# Mutating an antibody Fv against a clostridial DUF3791 protein

The target is a DUF3791 domain-containing protein from Clostridia, possibly a single domain of it: MTANPVLLQKKYARIVERFSERQKLSLNDALDCFYHSVTYRLISERVSNLHCMSDEYLMEELISEYDGKI

The starting Fv has heavy (HC) and light (LC) chains, each numbered sequentially: VH: EVQLVESGGSVVQPGRALRLSCAASGIDLDNYMMYWVRQAPGKGLEWLGYIYAKIDLKYYADSVKGRFTISRDNSKNTLYLQMNSLRIEDTAVYYCAKLAEDEDSPSGGMDVWGQGTTVTVSS VL: QSVLTQPRSVSGSPGQSVTISCTGTSSDVRRFPFISWYQQHPGKAPKFMIYDVSKRASGVPDRFSGSKSGNTASLIISGLQAEDEADYYCSSTGPLLRQVFGGGTQLTVL

All structures and outcomes here are computed predictions, untested by experiment.

## Mutant 1

Are LC p.Pro33Leu (CDR-L1) and LC p.Gly94Val (CDR-L3) likely to make the binder stickier? No, binding is likely unchanged, so the starting design remains the template, the best design so far. LC Leu33 rests on target Tyr57, whereas proline met Met53. LC Gly94 grazed target Glu61, and valine finds no lasting partner. HC Tyr52 loses its hydrogen bond to target Glu45, but nearby gains in packing may compensate.

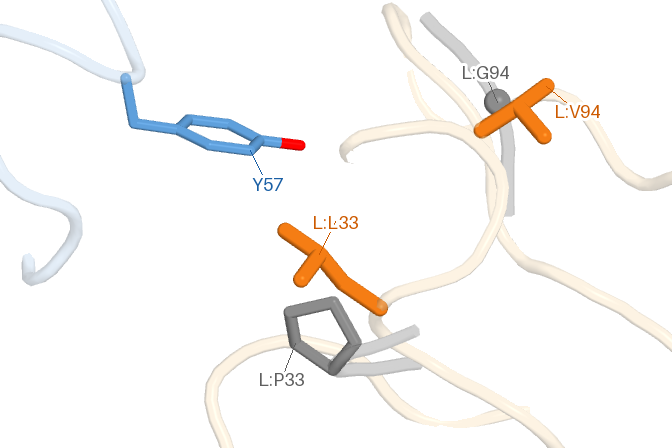
LC p.Pro33Leu and p.Gly94Val near target Tyr57, with old side chains gray, new ones orange and target residues blue. Dashes in these pictures mark polar contacts in a single prediction; the description keeps to bonds found in a majority of the models.

## Mutant 2

How would binding shift with LC p.Leu97Met in CDR-L3? It would probably not shift. Leucine lies against target Val47, Ser48 and Leu50. Methionine keeps Val47 and Ser48, apparently enough for another hydrophobic side chain to serve.

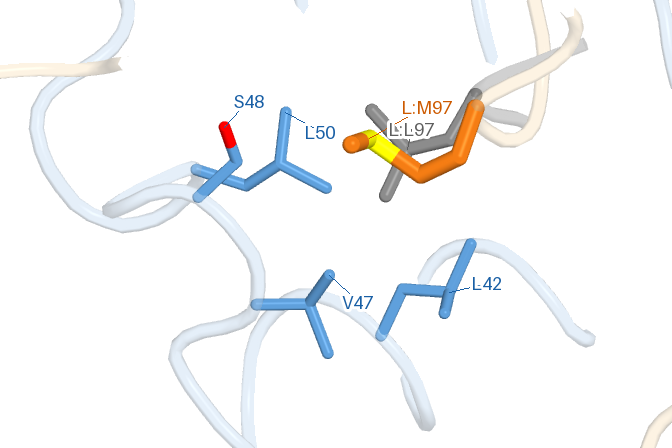
LC p.Leu97Met beside target Leu42, Val47, Ser48 and Leu50.

## Mutant 3

Do HC p.Leu99Tyr and HC p.Ser105Trp, both in CDR-H3, give the target a stronger partner? No, a weaker one is predicted. HC Leu99 skimmed target Val47 and Ser48, while HC Ser105 made a backbone hydrogen bond to target Asn49. The mutant cannot be placed reliably, so crowding by either ring is only a guess.

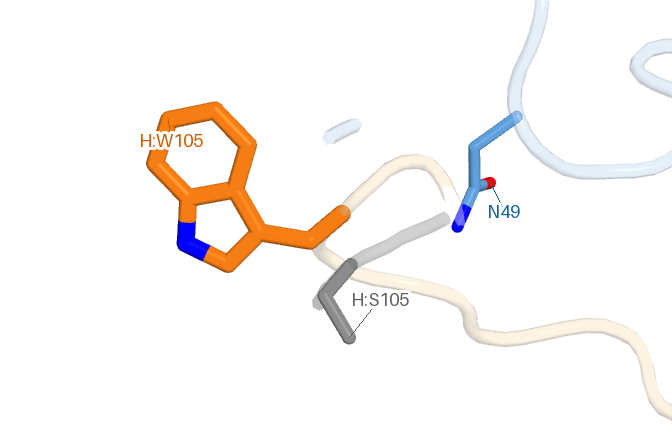
HC p.Ser105Trp near target Asn49.

## Mutant 4

Is this a worse binder after HC p.Lys54Gln and HC p.Tyr59Phe in CDR-H2? Yes, it is expected to bind worse. HC Lys54 formed a salt bridge with target Glu45, and HC Tyr59 leaned on target Ile70. The mutations remove a charge and a hydroxyl, but the resulting pose is too uncertain to show which matters.

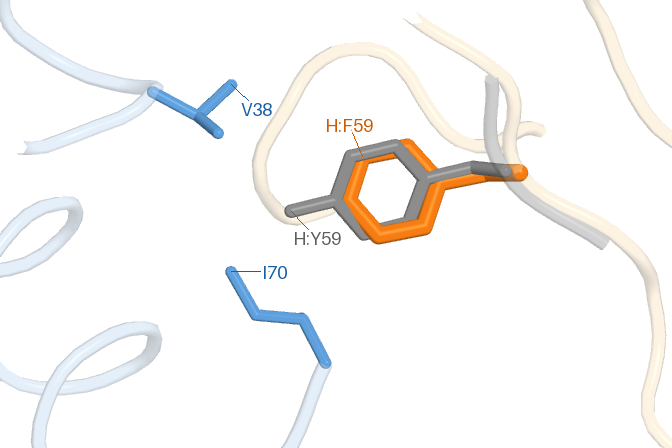
HC p.Tyr59Phe near target Val38 and Ile70.

## Mutant 5

Does HC p.Tyr52Leu in CDR-H2 compromise binding? No, it is predicted to match the template. Tyrosine hydrogen-bonds to target Glu45 and sits against Glu45 and Val47. Leucine only brushes Val47, suggesting that the hydrogen bond contributes little.

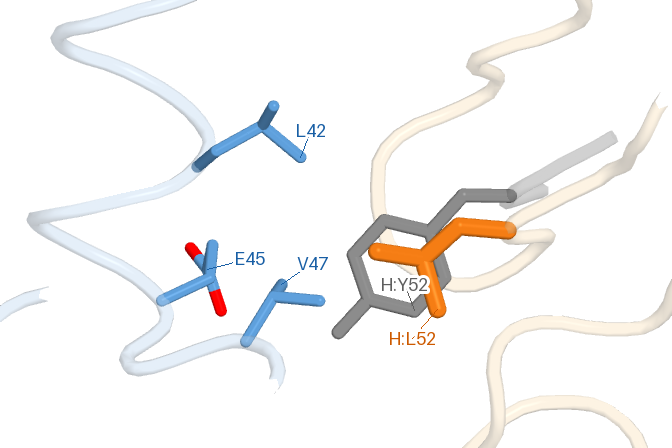
HC p.Tyr52Leu beside target Leu42, Glu45 and Val47.

## Mutant 6

Are HC p.Lys54Val and HC p.Leu57Asn in CDR-H2 likely to make the binder stickier? No, likely less sticky. Valine cannot keep the salt bridge to target Glu45, and polar asparagine replaces a leucine that covered hydrophobic target Val38 and Leu42. Either could hurt, and no dependable pose emerges.

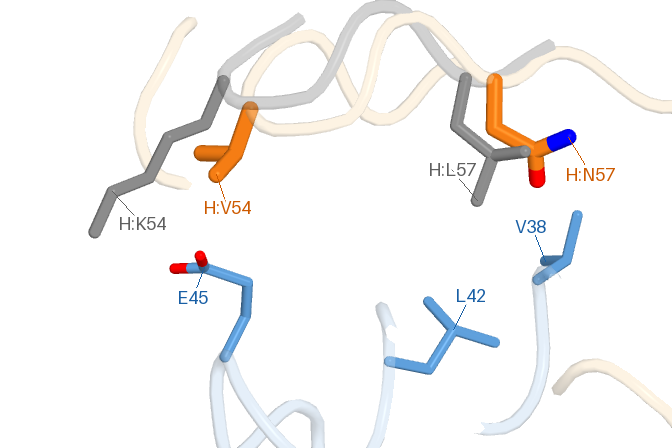
HC p.Lys54Val and p.Leu57Asn near target Val38, Leu42 and Glu45.

## Mutant 7

How would binding shift with HC p.Ile55Arg (CDR-H2) and LC p.Leu96Trp (CDR-L3)? It would likely weaken. HC Ile55 lay against target Arg41 and Glu45, with a backbone hydrogen bond to Arg41. LC Leu96 nestled among target Val38, Thr39, Leu42 and Ile70. Arginine might repel Arg41, or tryptophan might be too bulky, but the mutant's placement is unresolved.

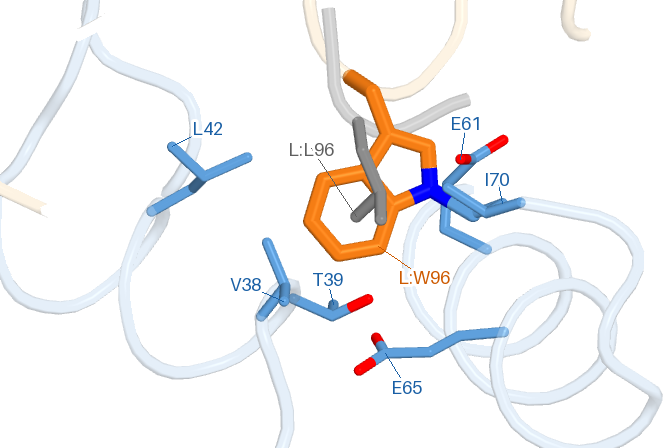
LC p.Leu96Trp among target Val38, Thr39, Leu42, Glu61, Glu65 and Ile70.

## Mutant 8

Does HC p.Tyr52Ile give the target a stronger partner? No, the prediction is an equivalent one. Isoleucine keeps the packing against target Val47 but gives up Glu45. As with leucine, an aliphatic side chain seems sufficient at this CDR-H2 position.

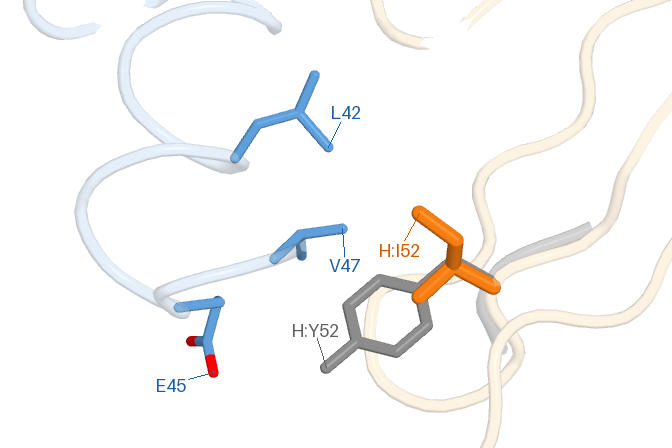
HC p.Tyr52Ile beside target Leu42, Glu45 and Val47.

## Mutant 9

Is this a worse binder after LC p.Arg98Asp in CDR-L3? Yes, it is modelled to bind worse. Arginine rested against target Ile70, and the mutant has no trustworthy pose. Aspartate is much shorter and reverses the charge near an acidic target helix, either of which could explain the drop.

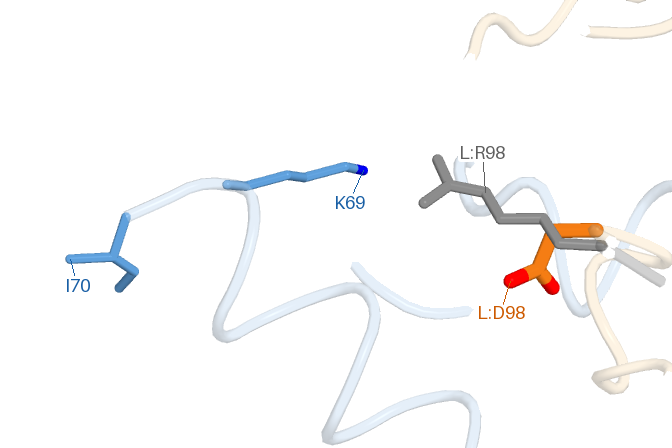
LC p.Arg98Asp near target Lys69 and Ile70.

## Mutant 10

Does LC p.Phe34Ser in CDR-L1 compromise binding? No, computed binding stays about level. Phenylalanine touches target Met53 and Tyr57, while serine holds on to neither. The ring therefore appears dispensable.

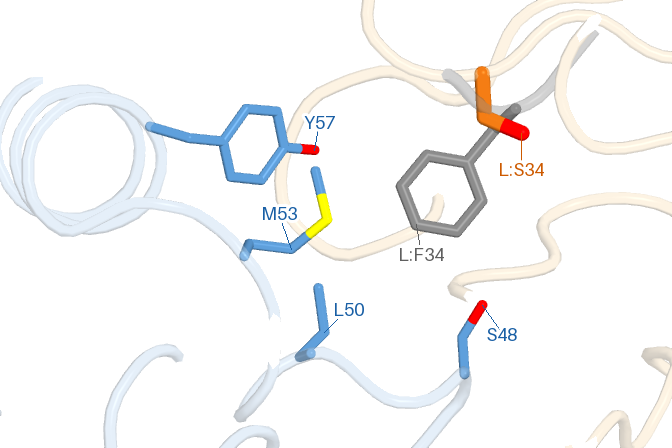
LC p.Phe34Ser near target Ser48, Leu50, Met53 and Tyr57.

## Mutant 11

Is HC p.Asn31Asp in CDR-H1 likely to make the binder stickier? No, binding is likely unchanged. Neither side chain consistently reaches the target, so the added charge presumably has little to act on.

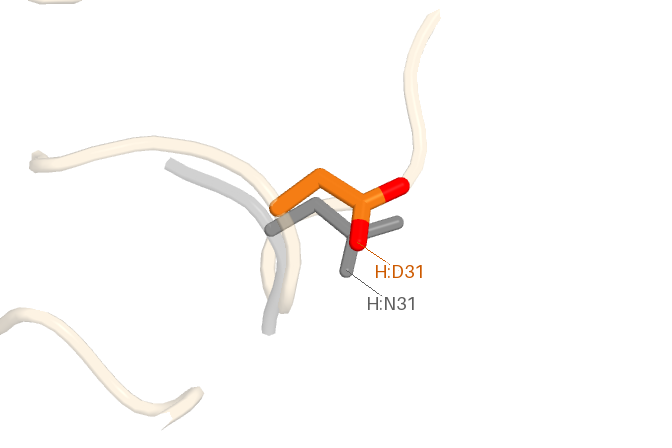
HC p.Asn31Asp, with no target residue close enough to draw.

## Mutant 12

How would binding shift with HC p.Ile55Asn (CDR-H2) and LC p.Phe34Ile (CDR-L1)? It would likely weaken. The original residues met target Arg41 and Glu45, and Met53 and Tyr57, respectively; their replacements cannot be located with confidence. Since LC position 34 tolerates serine, losing HC Ile55 is the likelier cause, though it is never tested alone.

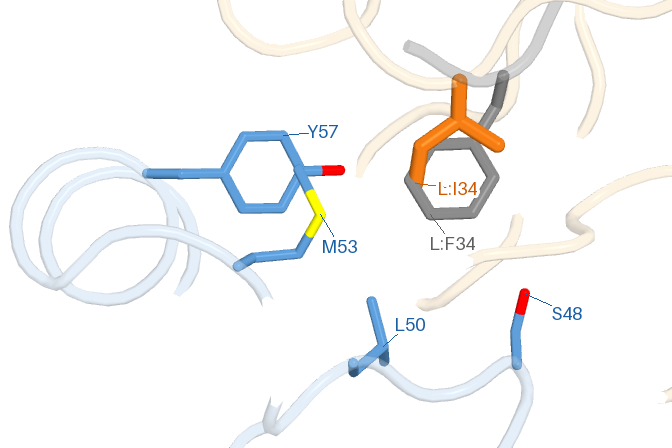
LC p.Phe34Ile near target Ser48, Leu50, Met53 and Tyr57.

## Mutant 13

Do HC p.Asp102Arg (CDR-H3) and LC p.Leu96His (CDR-L3) give the target a stronger partner? Yes, a stronger one is predicted, and this mutant becomes the template.

HC Arg102 keeps aspartate's backbone hydrogen bond to target Asn49. LC His96 retains leucine's packing against target Val38, Leu42 and Ile70 and its backbone hydrogen bond to Glu61. It adds packing against target Glu61 and Glu65, and hydrogen bonds to Thr39 and Glu65. A compact, polar ring plausibly suits this partly hydrophobic, partly acidic site, although arginine's charge may also contribute.

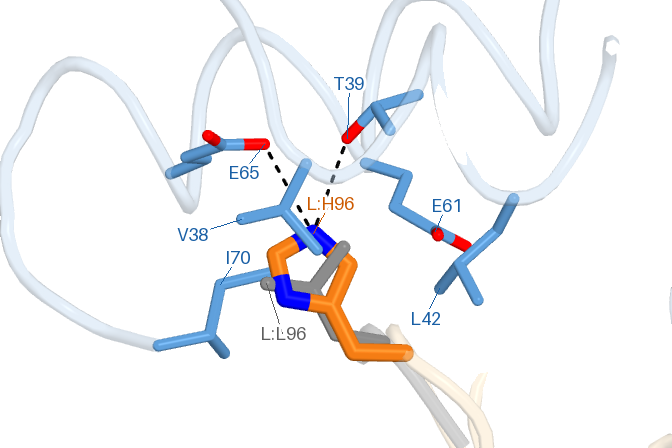
LC p.Leu96His among target Val38, Thr39, Leu42, Glu61, Glu65 and Ile70.

## Mutant 14

Is this a worse binder after LC p.Pro33Glu (CDR-L1) and LC p.Leu97Phe (CDR-L3)? No, it is predicted to bind far better, and both mutations enter the template.

LC Pro33 touched target Tyr57 in the previous template, and glutamate reaches Met53 as well. LC Phe97 keeps target Val47, Ser48 and Leu50 and adds Leu42, perhaps filling this hydrophobic patch more completely. Nearby, HC Tyr52 also meets target Leu42, and HC Ala100 gains a backbone hydrogen bond to target Ser48. The two mutations' shares cannot be separated.

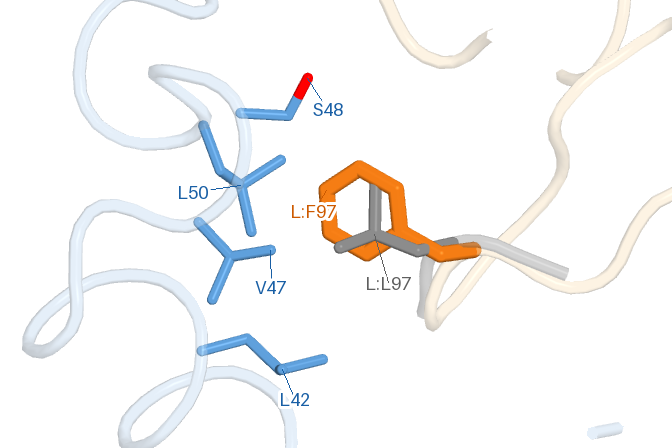
LC p.Leu97Phe beside target Leu42, Val47, Ser48 and Leu50.

## Mutant 15

Does HC p.Tyr59Ile in CDR-H2 compromise binding? Yes, severely, by prediction. Isoleucine loses tyrosine's hold on target Ile70. HC Lys54 also loses its salt bridge to target Glu45, and HC Tyr52 leaves target Leu42. Tyrosine may therefore help seat the whole loop, and new CDR-H3 contacts with target Asn49 and Leu50 do not make up the loss.

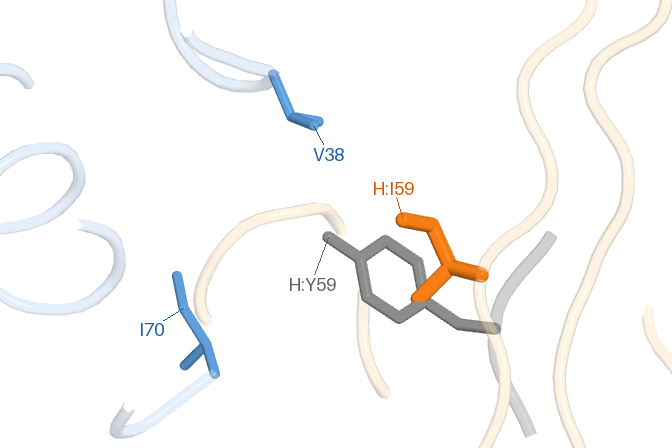
HC p.Tyr59Ile near target Val38 and Ile70.

## Mutant 16

Is LC p.Phe34Leu in CDR-L1 likely to make the binder stickier? Yes, likely stickier, so it joins the template. Leucine keeps target Met53 but releases Tyr57, and HC Ser107 loses a backbone hydrogen bond to target Ser48. These contacts do not explain the gain.

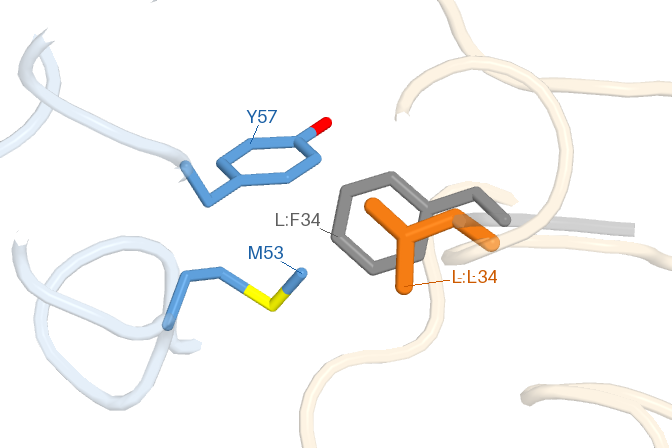
LC p.Phe34Leu beside target Met53 and Tyr57.

## What does this target want from a binder?

Mutant 16 is the best design overall, with a confidently modelled interface and far better predicted binding than the start. It carries HC p.Asp102Arg and LC p.Pro33Glu, p.Phe34Leu, p.Leu96His and p.Leu97Phe.

Its sequence is: VH: EVQLVESGGSVVQPGRALRLSCAASGIDLDNYMMYWVRQAPGKGLEWLGYIYAKIDLKYYADSVKGRFTISRDNSKNTLYLQMNSLRIEDTAVYYCAKLAEREDSPSGGMDVWGQGTTVTVSS VL: QSVLTQPRSVSGSPGQSVTISCTGTSSDVRRFELISWYQQHPGKAPKFMIYDVSKRASGVPDRFSGSKSGNTASLIISGLQAEDEADYYCSSTGPHFRQVFGGGTQLTVL

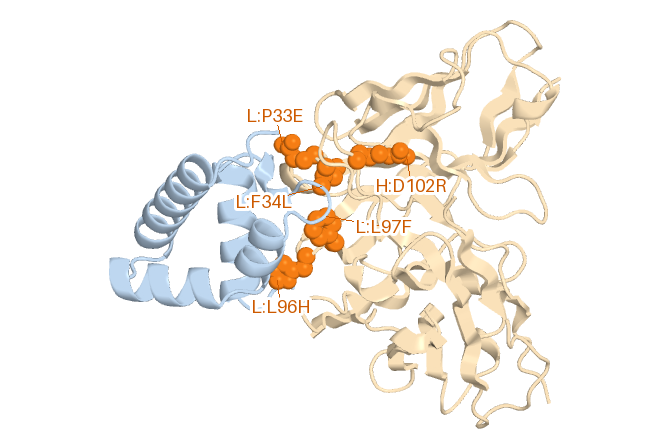
The final complex, with the target pale blue, the binder pale orange and mutated side chains as orange spheres.

The predictions favor a CDR-L3 that combines packing with hydrogen bonding. LC His96 offers a polar ring to target Thr39 and Glu65, while LC Phe97 lays a hydrophobic ring across target Leu42, Val47 and Leu50. Each arrived with a second mutation, so its individual benefit is inferred.

In CDR-H2, they favor tyrosine at HC 59 against target Ile70. Paired mutants suggest keeping a positive charge at HC 54 for target Glu45, and hydrophobic side chains at HC 55 and 57 along the target helix bearing Val38, Arg41 and Leu42. CDR-H3 grips target Ser48 and Asn49 largely through backbone hydrogen bonds, and LC Glu33 and Leu34 cover target Tyr57 and Met53. HC 31 and 52 tolerate the substitutions tried.

The clearest changes to avoid are isoleucine at HC 59 and aspartate at LC 98. The predictions also disfavor large aromatics together at HC 99 and 105 and, less certainly, tryptophan at LC 96.